# Nanobody side chains at the surface of a lipocalin-like protein

A methionine on one of the target's strands lies at the heart of this site, with two phenylalanines of the starting nanobody resting against it. Nearby loops offer a proline, tyrosines, acidic side chains and exposed backbone. The target is a lipocalin-like domain-containing protein from Parabacteroides.

Target sequence: MKTNMGKVFTTLLCMMMCLSLYAQGFTPDMVVGLWNFSAPNAPYGYQEGTCQIKKTGENLSAVFTISGTEMTVKEIKKESNTYKCNFYVDGTYVSLIFKQEDKKQLVGKANAEGMVIPITFTKIIKAVQAR

Starting nanobody: EVQLVESGGGLVQPGRSLTLSCAASGFTSNNYQMGWYRQAPGKQRELVAAIFKEQINYADSVKGRFTISRDNAKNSIYLQMNSLRPEDTALYYCALKIFDRGGYSHRAYDYWGQGTQVTVSS

Here is the predicted structure of the unmutated complex.
Amino acid sequence: MKTNMGKVFTTLLCMMMCLSLYAQGFTPDMVVGLWNFSAPNAPYGYQEGTCQIKKTGENLSAVFTISGTEMTVKEIKKESNTYKCNFYVDGTYVSLIFKQEDKKQLVGKANAEGMVIPITFTKIIKAVQAR
Amino acid sequence: EVQLVESGGGLVQPGRSLTLSCAASGFTSNNYQMGWYRQAPGKQRELVAAIFKEQINYADSVKGRFTISRDNAKNSIYLQMNSLRPEDTALYYCALKIFDRGGYSHRAYDYWGQGTQVTVSS
Repeated sequence: MKTNMGKVFTTLLCMMMCLSLYAQGFTPDMVVGLWNFSAPNAPYGYQEGTCQIKKTGENLSAVFTISGTEMTVKEIKKESNTYKCNFYVDGTYVSLIFKQEDKKQLVGKANAEGMVIPITFTKIIKAVQAR
Repeated sequence: EVQLVESGGGLVQPGRSLTLSCAASGFTSNNYQMGWYRQAPGKQRELVAAIFKEQINYADSVKGRFTISRDNAKNSIYLQMNSLRPEDTALYYCALKIFDRGGYSHRAYDYWGQGTQVTVSS
């Protein structure tokens, strides 16, 4: 009985901790971190790079990097399960909408002055020894 | 030197059609977007239609009435404007955006024509 109660308790505790994190707004911002992005329909030179998403206080922000050039996103707004932001890429205004597909993937679309560009993000898992 | 030359504007009655043309020259990149913008008096310039690679986008107000096309051999785009309305009255600009991927300057360069006037009036 204790072994069965222990397994049930452990399973329920894990489920309650996950639910409690969601209920308290402690759902990890699973979008936080370093991502590779891929946008094969973008203009040549903009089809891949990285995106560092950070949370400072209540604010989500990001820095996109393409071949060493950084584009800063000062604010990412969350609406339900969708994230939205606007920023400039080399003078072109971009509106980006994305959602988390799973632990390791974000999917979205960028609207760049008449170009609608699908974009996929893949999580970069930093090794402890990485610099 | 990049040049954009628009033509085909004019005065037409409502319900009629016009074709705008834009010839682009003075560049060698194939990494570019072309499109049509318009500006009515007292309003902001707005996108009408754009082509990039195989993607075509239209403003909602012209979808189904206007068709953009491209002749890659001539670096030219066209705007077929059908079922014209008084609200389509504007100065129409050809626009070219070149994406420079030279490895040292990741820049986009915007070029605009002088515009061609379209007036839809009885």

All structures and binding effects described here are computed, and none is measured. Numbering runs sequentially along each chain and follows no antibody scheme. Each candidate makes one change to the template, the best design so far, and replaces it only by improving on it.

## 1. Lys53Leu

In the binder's CDR2, Lys53 hydrogen-bonds to the backbone of target Ala42. What happens if leucine takes its place?

The change is predicted to weaken binding, and no reliable bound arrangement emerges. Leucine's side chain cannot donate a hydrogen bond, which may account for the loss.

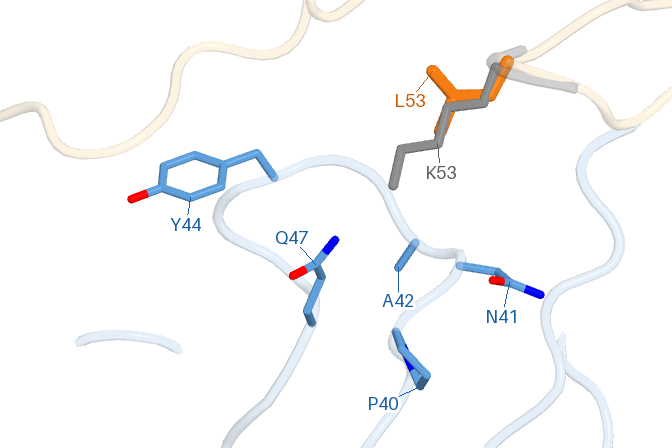
Lys53Leu near target Asn41, Ala42 and Tyr44, with the old side chain gray, the new one orange and target residues blue. Dashes in these pictures mark polar contacts in a single prediction; the text counts only contacts that most of the models share.

## 2. Ala108Gly

Ala108 in CDR3 only grazes target Tyr46, Asp90 and Thr92. Can glycine do the same job?

The modelled interaction gets much weaker, and the binder's placement becomes uncertain. Alanine may fit a small space while restraining the loop, whereas glycine leaves the backbone freer.

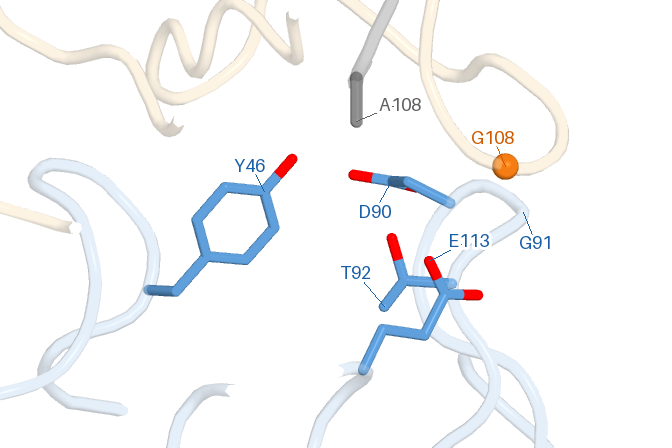
Ala108Gly laid onto the template's pose, beside target Tyr46, Asp90 and Thr92.

## 3. Asn57Ser

CDR2's Asn57 rests against target Gly114 and hydrogen-bonds to its backbone. How does serine, also polar but shorter, compare?

This candidate is expected to be a far weaker binder and has no dependable pose. Serine may lack the reach to meet the backbone that a glycine leaves so accessible.

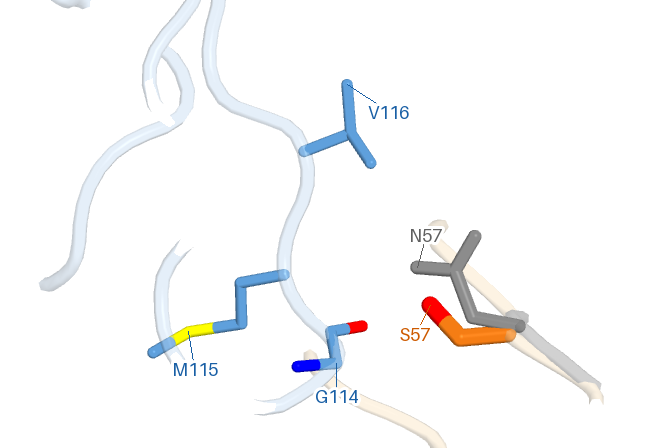
Asn57Ser superimposed on the template's pose, with target Gly114, Met115 and Val116.

## 4. Asn57Phe

What if the same Asn57 becomes phenylalanine, offering target Gly114 a ring in place of an amide?

The change is predicted to be very damaging, again without a trustworthy pose. Since both a smaller polar residue and a larger nonpolar one fare badly, the position probably depends on asparagine's particular size and bonding geometry.

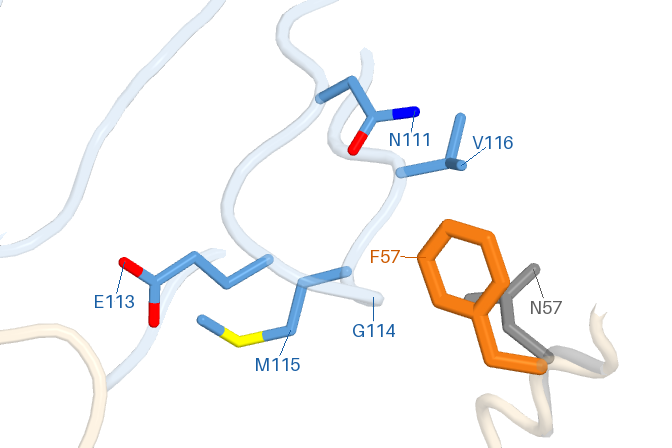
Asn57Phe laid onto the template's pose, near target Glu113, Gly114 and Met115.

## 5. His106Glu

His106 in CDR3 brushes target Tyr46, Ser67, Thr69 and Asp90. What does glutamate do in these surroundings?

It is predicted to weaken binding greatly. There is no convincing complex to inspect, but repulsion between the new carboxylate and target Asp90 is a plausible cause.

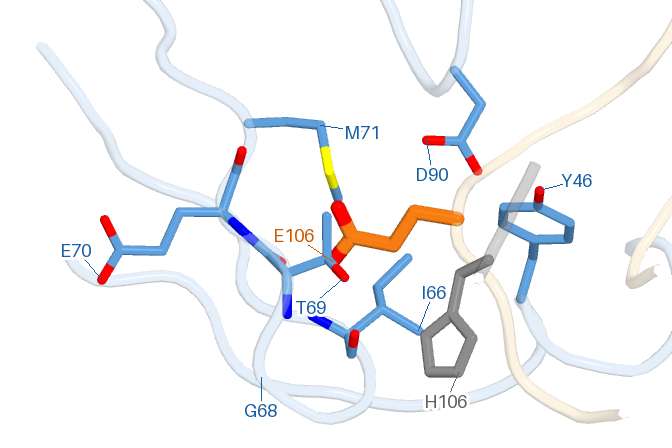
His106Glu superimposed on the template's pose, among target Tyr46, Ile66, Thr69 and Asp90.

## 6. Gln33Ile

CDR1's Gln33 lies against target Met115 and hydrogen-bonds to the backbone of Glu113. What comes of exchanging it for isoleucine?

The modelled interaction gets stronger, and this candidate becomes the template. Ile33 gives up the hydrogen bond but stays against Met115. A branched hydrocarbon probably suits methionine's nonpolar side chain and costs less to remove from water than an amide.

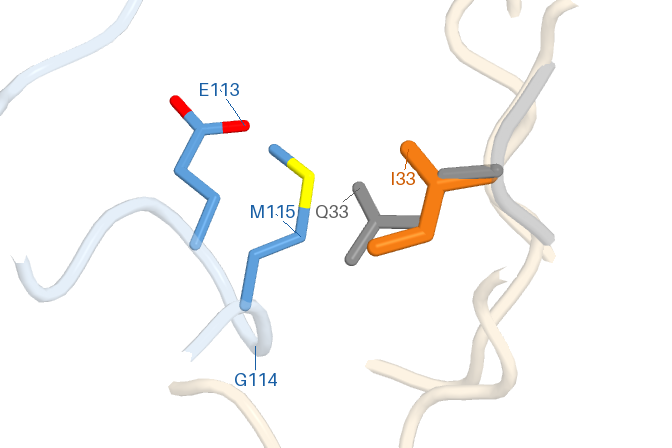
Gln33Ile beside target Glu113, Gly114 and Met115.

## 7. Gln55Met

Gln55 in CDR2 touches target Val116 and hydrogen-bonds to its backbone. How does methionine, of similar length but nonpolar, fare here?

The change is predicted to be very harmful and leaves the binding arrangement unresolved. Length alone seems insufficient, as the target strand's backbone probably needs a polar partner.

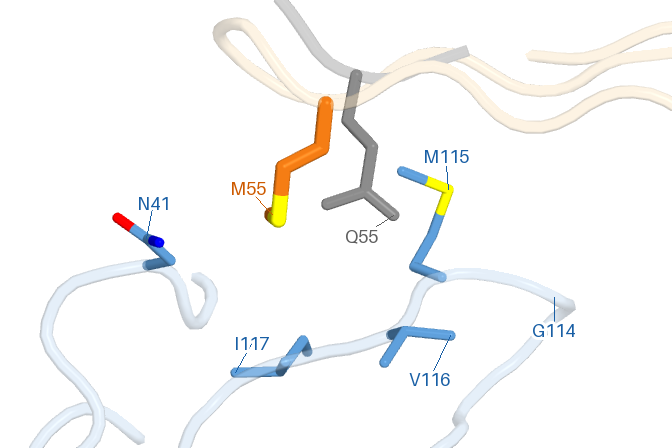
Gln55Met near target Met115, Val116 and Ile117.

## 8. Arg101Asn

In the current template, CDR3's Arg101 lies against target Gly45, Tyr46 and Ile66, hydrogen-bonds to Thr69 and the Ile66 backbone, and forms a salt bridge with Asp90. What follows if it becomes asparagine?

The change is predicted to be tolerated, with no clear gain, so the template keeps arginine. Asn101 settles against target Tyr44, while binder His106 now meets target Tyr46 and Ile66 and hydrogen-bonds to the latter's backbone. Histidine may be compensating for the lost arginine contacts.

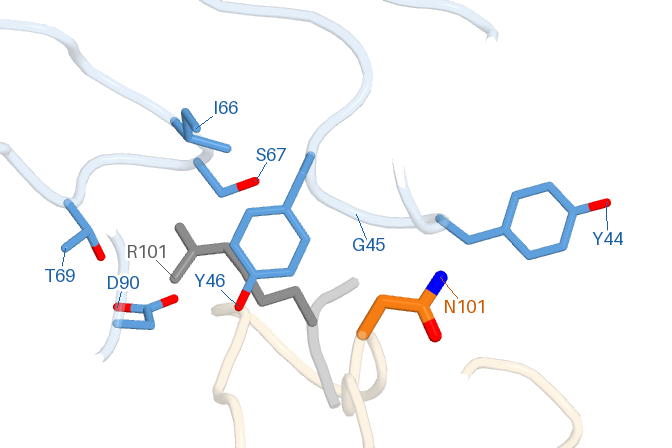
Arg101Asn with target Tyr44, Gly45, Tyr46, Ile66, Thr69 and Asp90.

## 9. Phe52Ser

The ring of CDR2's Phe52 covers target Ala42, Pro43 and Met115. Can a small polar serine stand in?

A much weaker binder is expected, with no well-defined pose. Serine probably leaves this nonpolar patch, which spans a loop and a strand, largely uncovered.

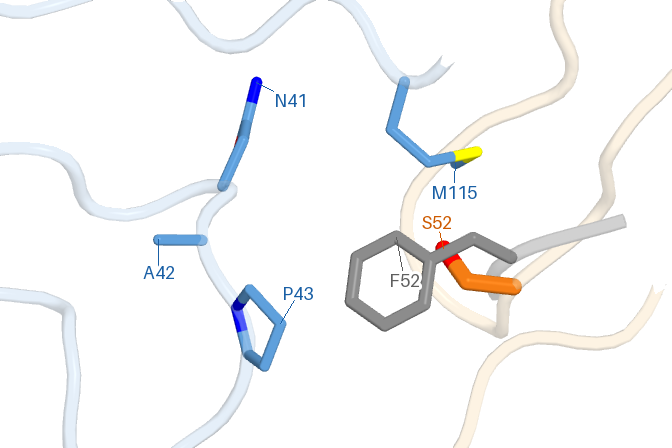
Phe52Ser facing target Ala42, Pro43 and Met115.

## 10. Arg101Tyr

Return to binder Arg101, with its contacts from target Gly45 and Tyr46 across to Ile66, Thr69 and Asp90. What does tyrosine do in its place?

It is predicted to strengthen binding and joins Ile33 in the template. Tyr101 lies against target Tyr44 and Gly45, and binder His106 again engages Tyr46 and Ile66, including the backbone hydrogen bond. The ring may add useful packing; the histidine contacts alone seem insufficient, since they also appear with asparagine.

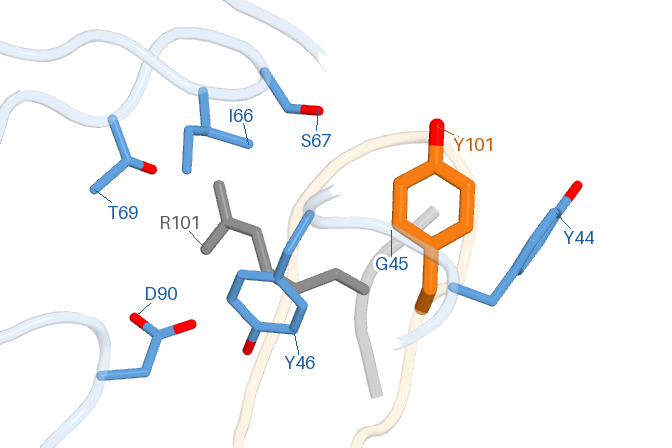
Arg101Tyr with target Tyr44, Gly45, Tyr46, Ile66 and Asp90.

## 11. Phe52Val

Valine would keep binder position 52 nonpolar. Is that enough where phenylalanine meets target Ala42, Pro43 and Met115?

The modelled interaction gets far weaker, and the binder cannot be placed with confidence. Together with the serine result, this suggests that the patch calls for the breadth of a ring.

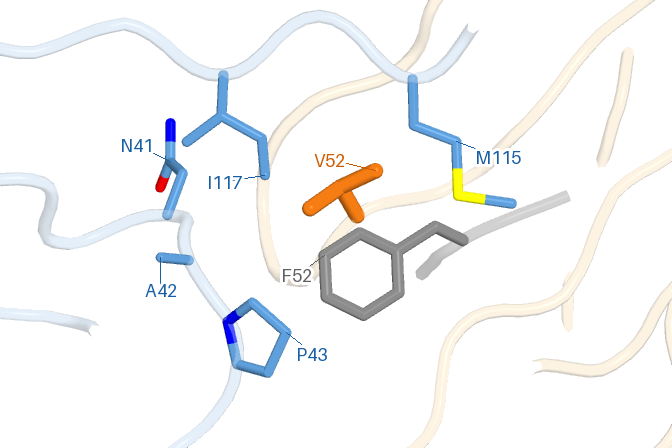
Phe52Val near target Ala42, Pro43, Met115 and Ile117.

## 12. Ala108Asn

Binder Ala108 now just skims target Tyr46 and Asp90, both capable of hydrogen bonding. What if asparagine offers them an amide?

The change is predicted to be highly damaging. Asn108 does hydrogen-bond to Tyr46 and the Asp90 backbone, and binder His106 gains contact with Asp90. However, His106 loses its bond to the target's Ile66 backbone and its contact with Thr69, while binder Ile33 parts from target Gly114. As with glycine, the likely lesson is that alanine's size helps seat the surrounding interface.

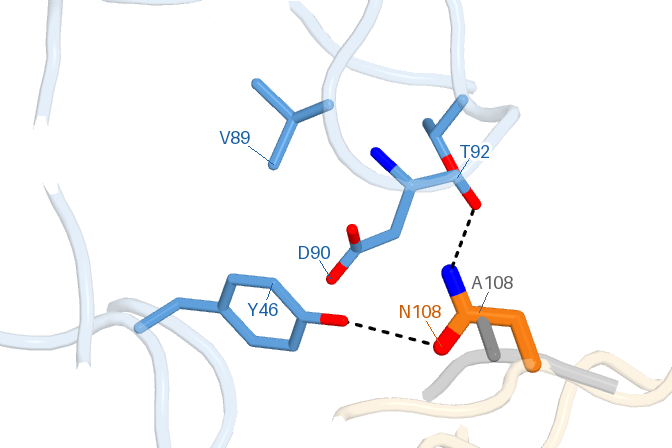
Ala108Asn beside target Tyr46, Asp90 and Thr92.

## 13. Phe99Leu

Phe99 in CDR3 nestles among target Pro43, Tyr46 and Met115. Can leucine, another sizeable nonpolar residue, fill that space?

Leucine is predicted to weaken binding sharply, and no credible pose results. A flat aromatic face probably fits against proline, tyrosine and methionine in a way that a branched chain cannot.

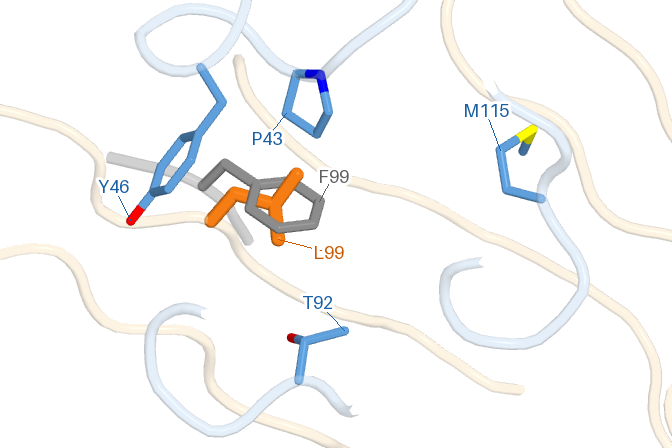
Phe99Leu among target Pro43, Tyr46, Thr92 and Met115.

## 14. Tyr101Ala

Binder Tyr101 rests on target Tyr44 and Gly45. What happens when it is trimmed to alanine?

The change is predicted to be harmless but no improvement, so tyrosine stays. Ala101 makes only faint contact with those residues. The ring's packing therefore seems dispensable, and the contacts do not fully explain tyrosine's advantage over arginine.

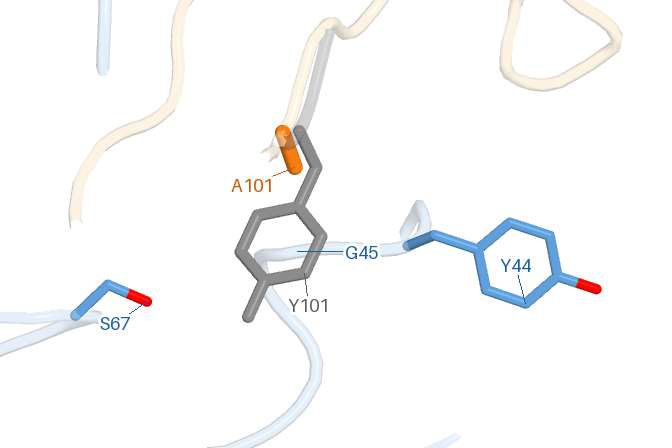
Tyr101Ala near target Tyr44, Gly45 and Ser67.

## 15. Gln55Pro

Binder Gln55 still touches target Val116 and bonds to its backbone. How does a rigid proline behave in this part of CDR2?

The candidate is expected to be a much weaker binder, and its pose is uncertain. Like methionine, proline lacks the side-chain amide, which may be their shared problem; it could also distort the loop.

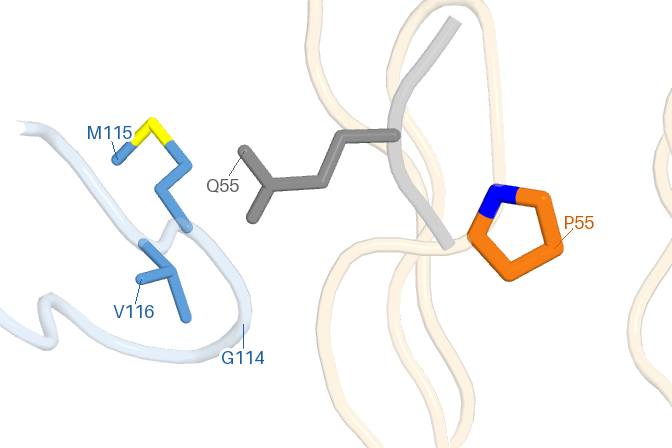
Gln55Pro laid onto the template's pose, with target Gly114, Met115 and Val116.

## 16. Asn31Met

CDR1's Asn31 leans on target Tyr44 and hydrogen-bonds to its backbone. Does methionine suit this aromatic neighbour?

The change is predicted to be severely harmful, with no reliable complex to examine. Whatever packing methionine might offer, it probably cannot replace the backbone hydrogen bond.

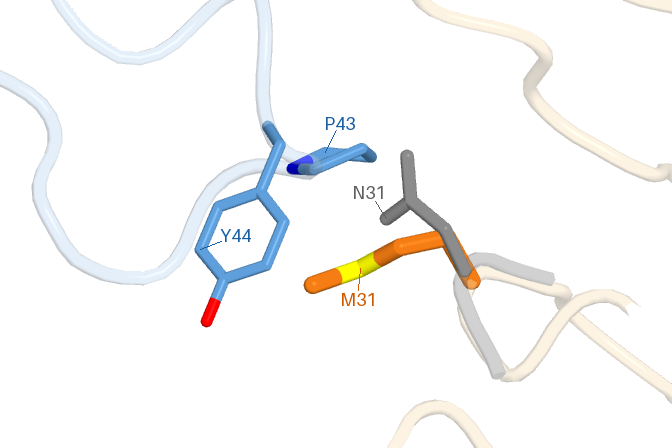
Asn31Met beside target Pro43 and Tyr44.

## 17. Ser105Tyr

Ser105 in CDR3 has no consistent contact with the target. Does a bulky tyrosine here make any difference?

The change is predicted to be advantageous and enters the template. Tyr105 only grazes target Ser67, but binder His106 now presses against target Asp90, and the backbone of binder Arg107 hydrogen-bonds to that aspartate. The benefit may be indirect, through the shape of CDR3.

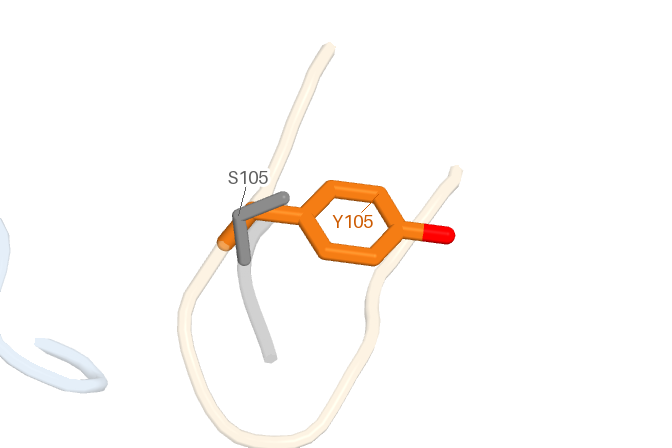
Ser105Tyr, with no target residue near enough to be drawn.

## What this target wants from a binder

The best design of the series carries Gln33Ile, Arg101Tyr and Ser105Tyr. It is expected to be a far stronger binder than the start, and its interface is modelled with confidence.

Final nanobody: EVQLVESGGGLVQPGRSLTLSCAASGFTSNNYIMGWYRQAPGKQRELVAAIFKEQINYADSVKGRFTISRDNAKNSIYLQMNSLRPEDTALYYCALKIFDYGGYYHRAYDYWGQGTQVTVSS

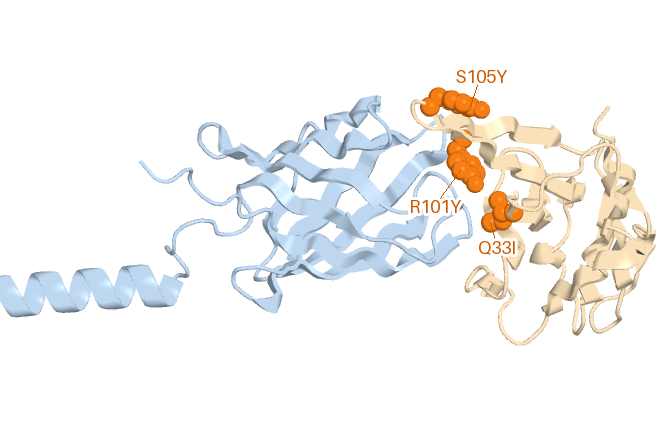
The whole final complex, with the target pale blue, the binder pale orange and side chains that differ from the start as orange spheres.

The predictions favor a nonpolar centre around target Met115 and Pro43, with aromatic rings at binder positions 52 and 99 and isoleucine at 33. Around it they favor polar side chains that reach the target's backbone: binder Asn31 to Tyr44, Lys53 to Ala42, Gln55 to Val116 and Asn57 to Gly114. Binder Lys97 also bonds to target Thr92 and pairs with Glu113, while binder Asp110 sits near that like-charged glutamate, though no candidate tests either position.

In CDR3, the predictions favor alanine at 108, tyrosine at 105 and histidine at 106, which lies against target Tyr46, Ile66, Thr69 and Asp90. Position 101 is permissive, with tyrosine ahead of arginine and alanine about level with tyrosine. The changes they argue against are shrinking the central rings, replacing the backbone partners at 31, 53, 55 and 57 with nonpolar residues, shortening Asn57, placing an acid at 106, and resizing Ala108, even when that adds hydrogen bonds.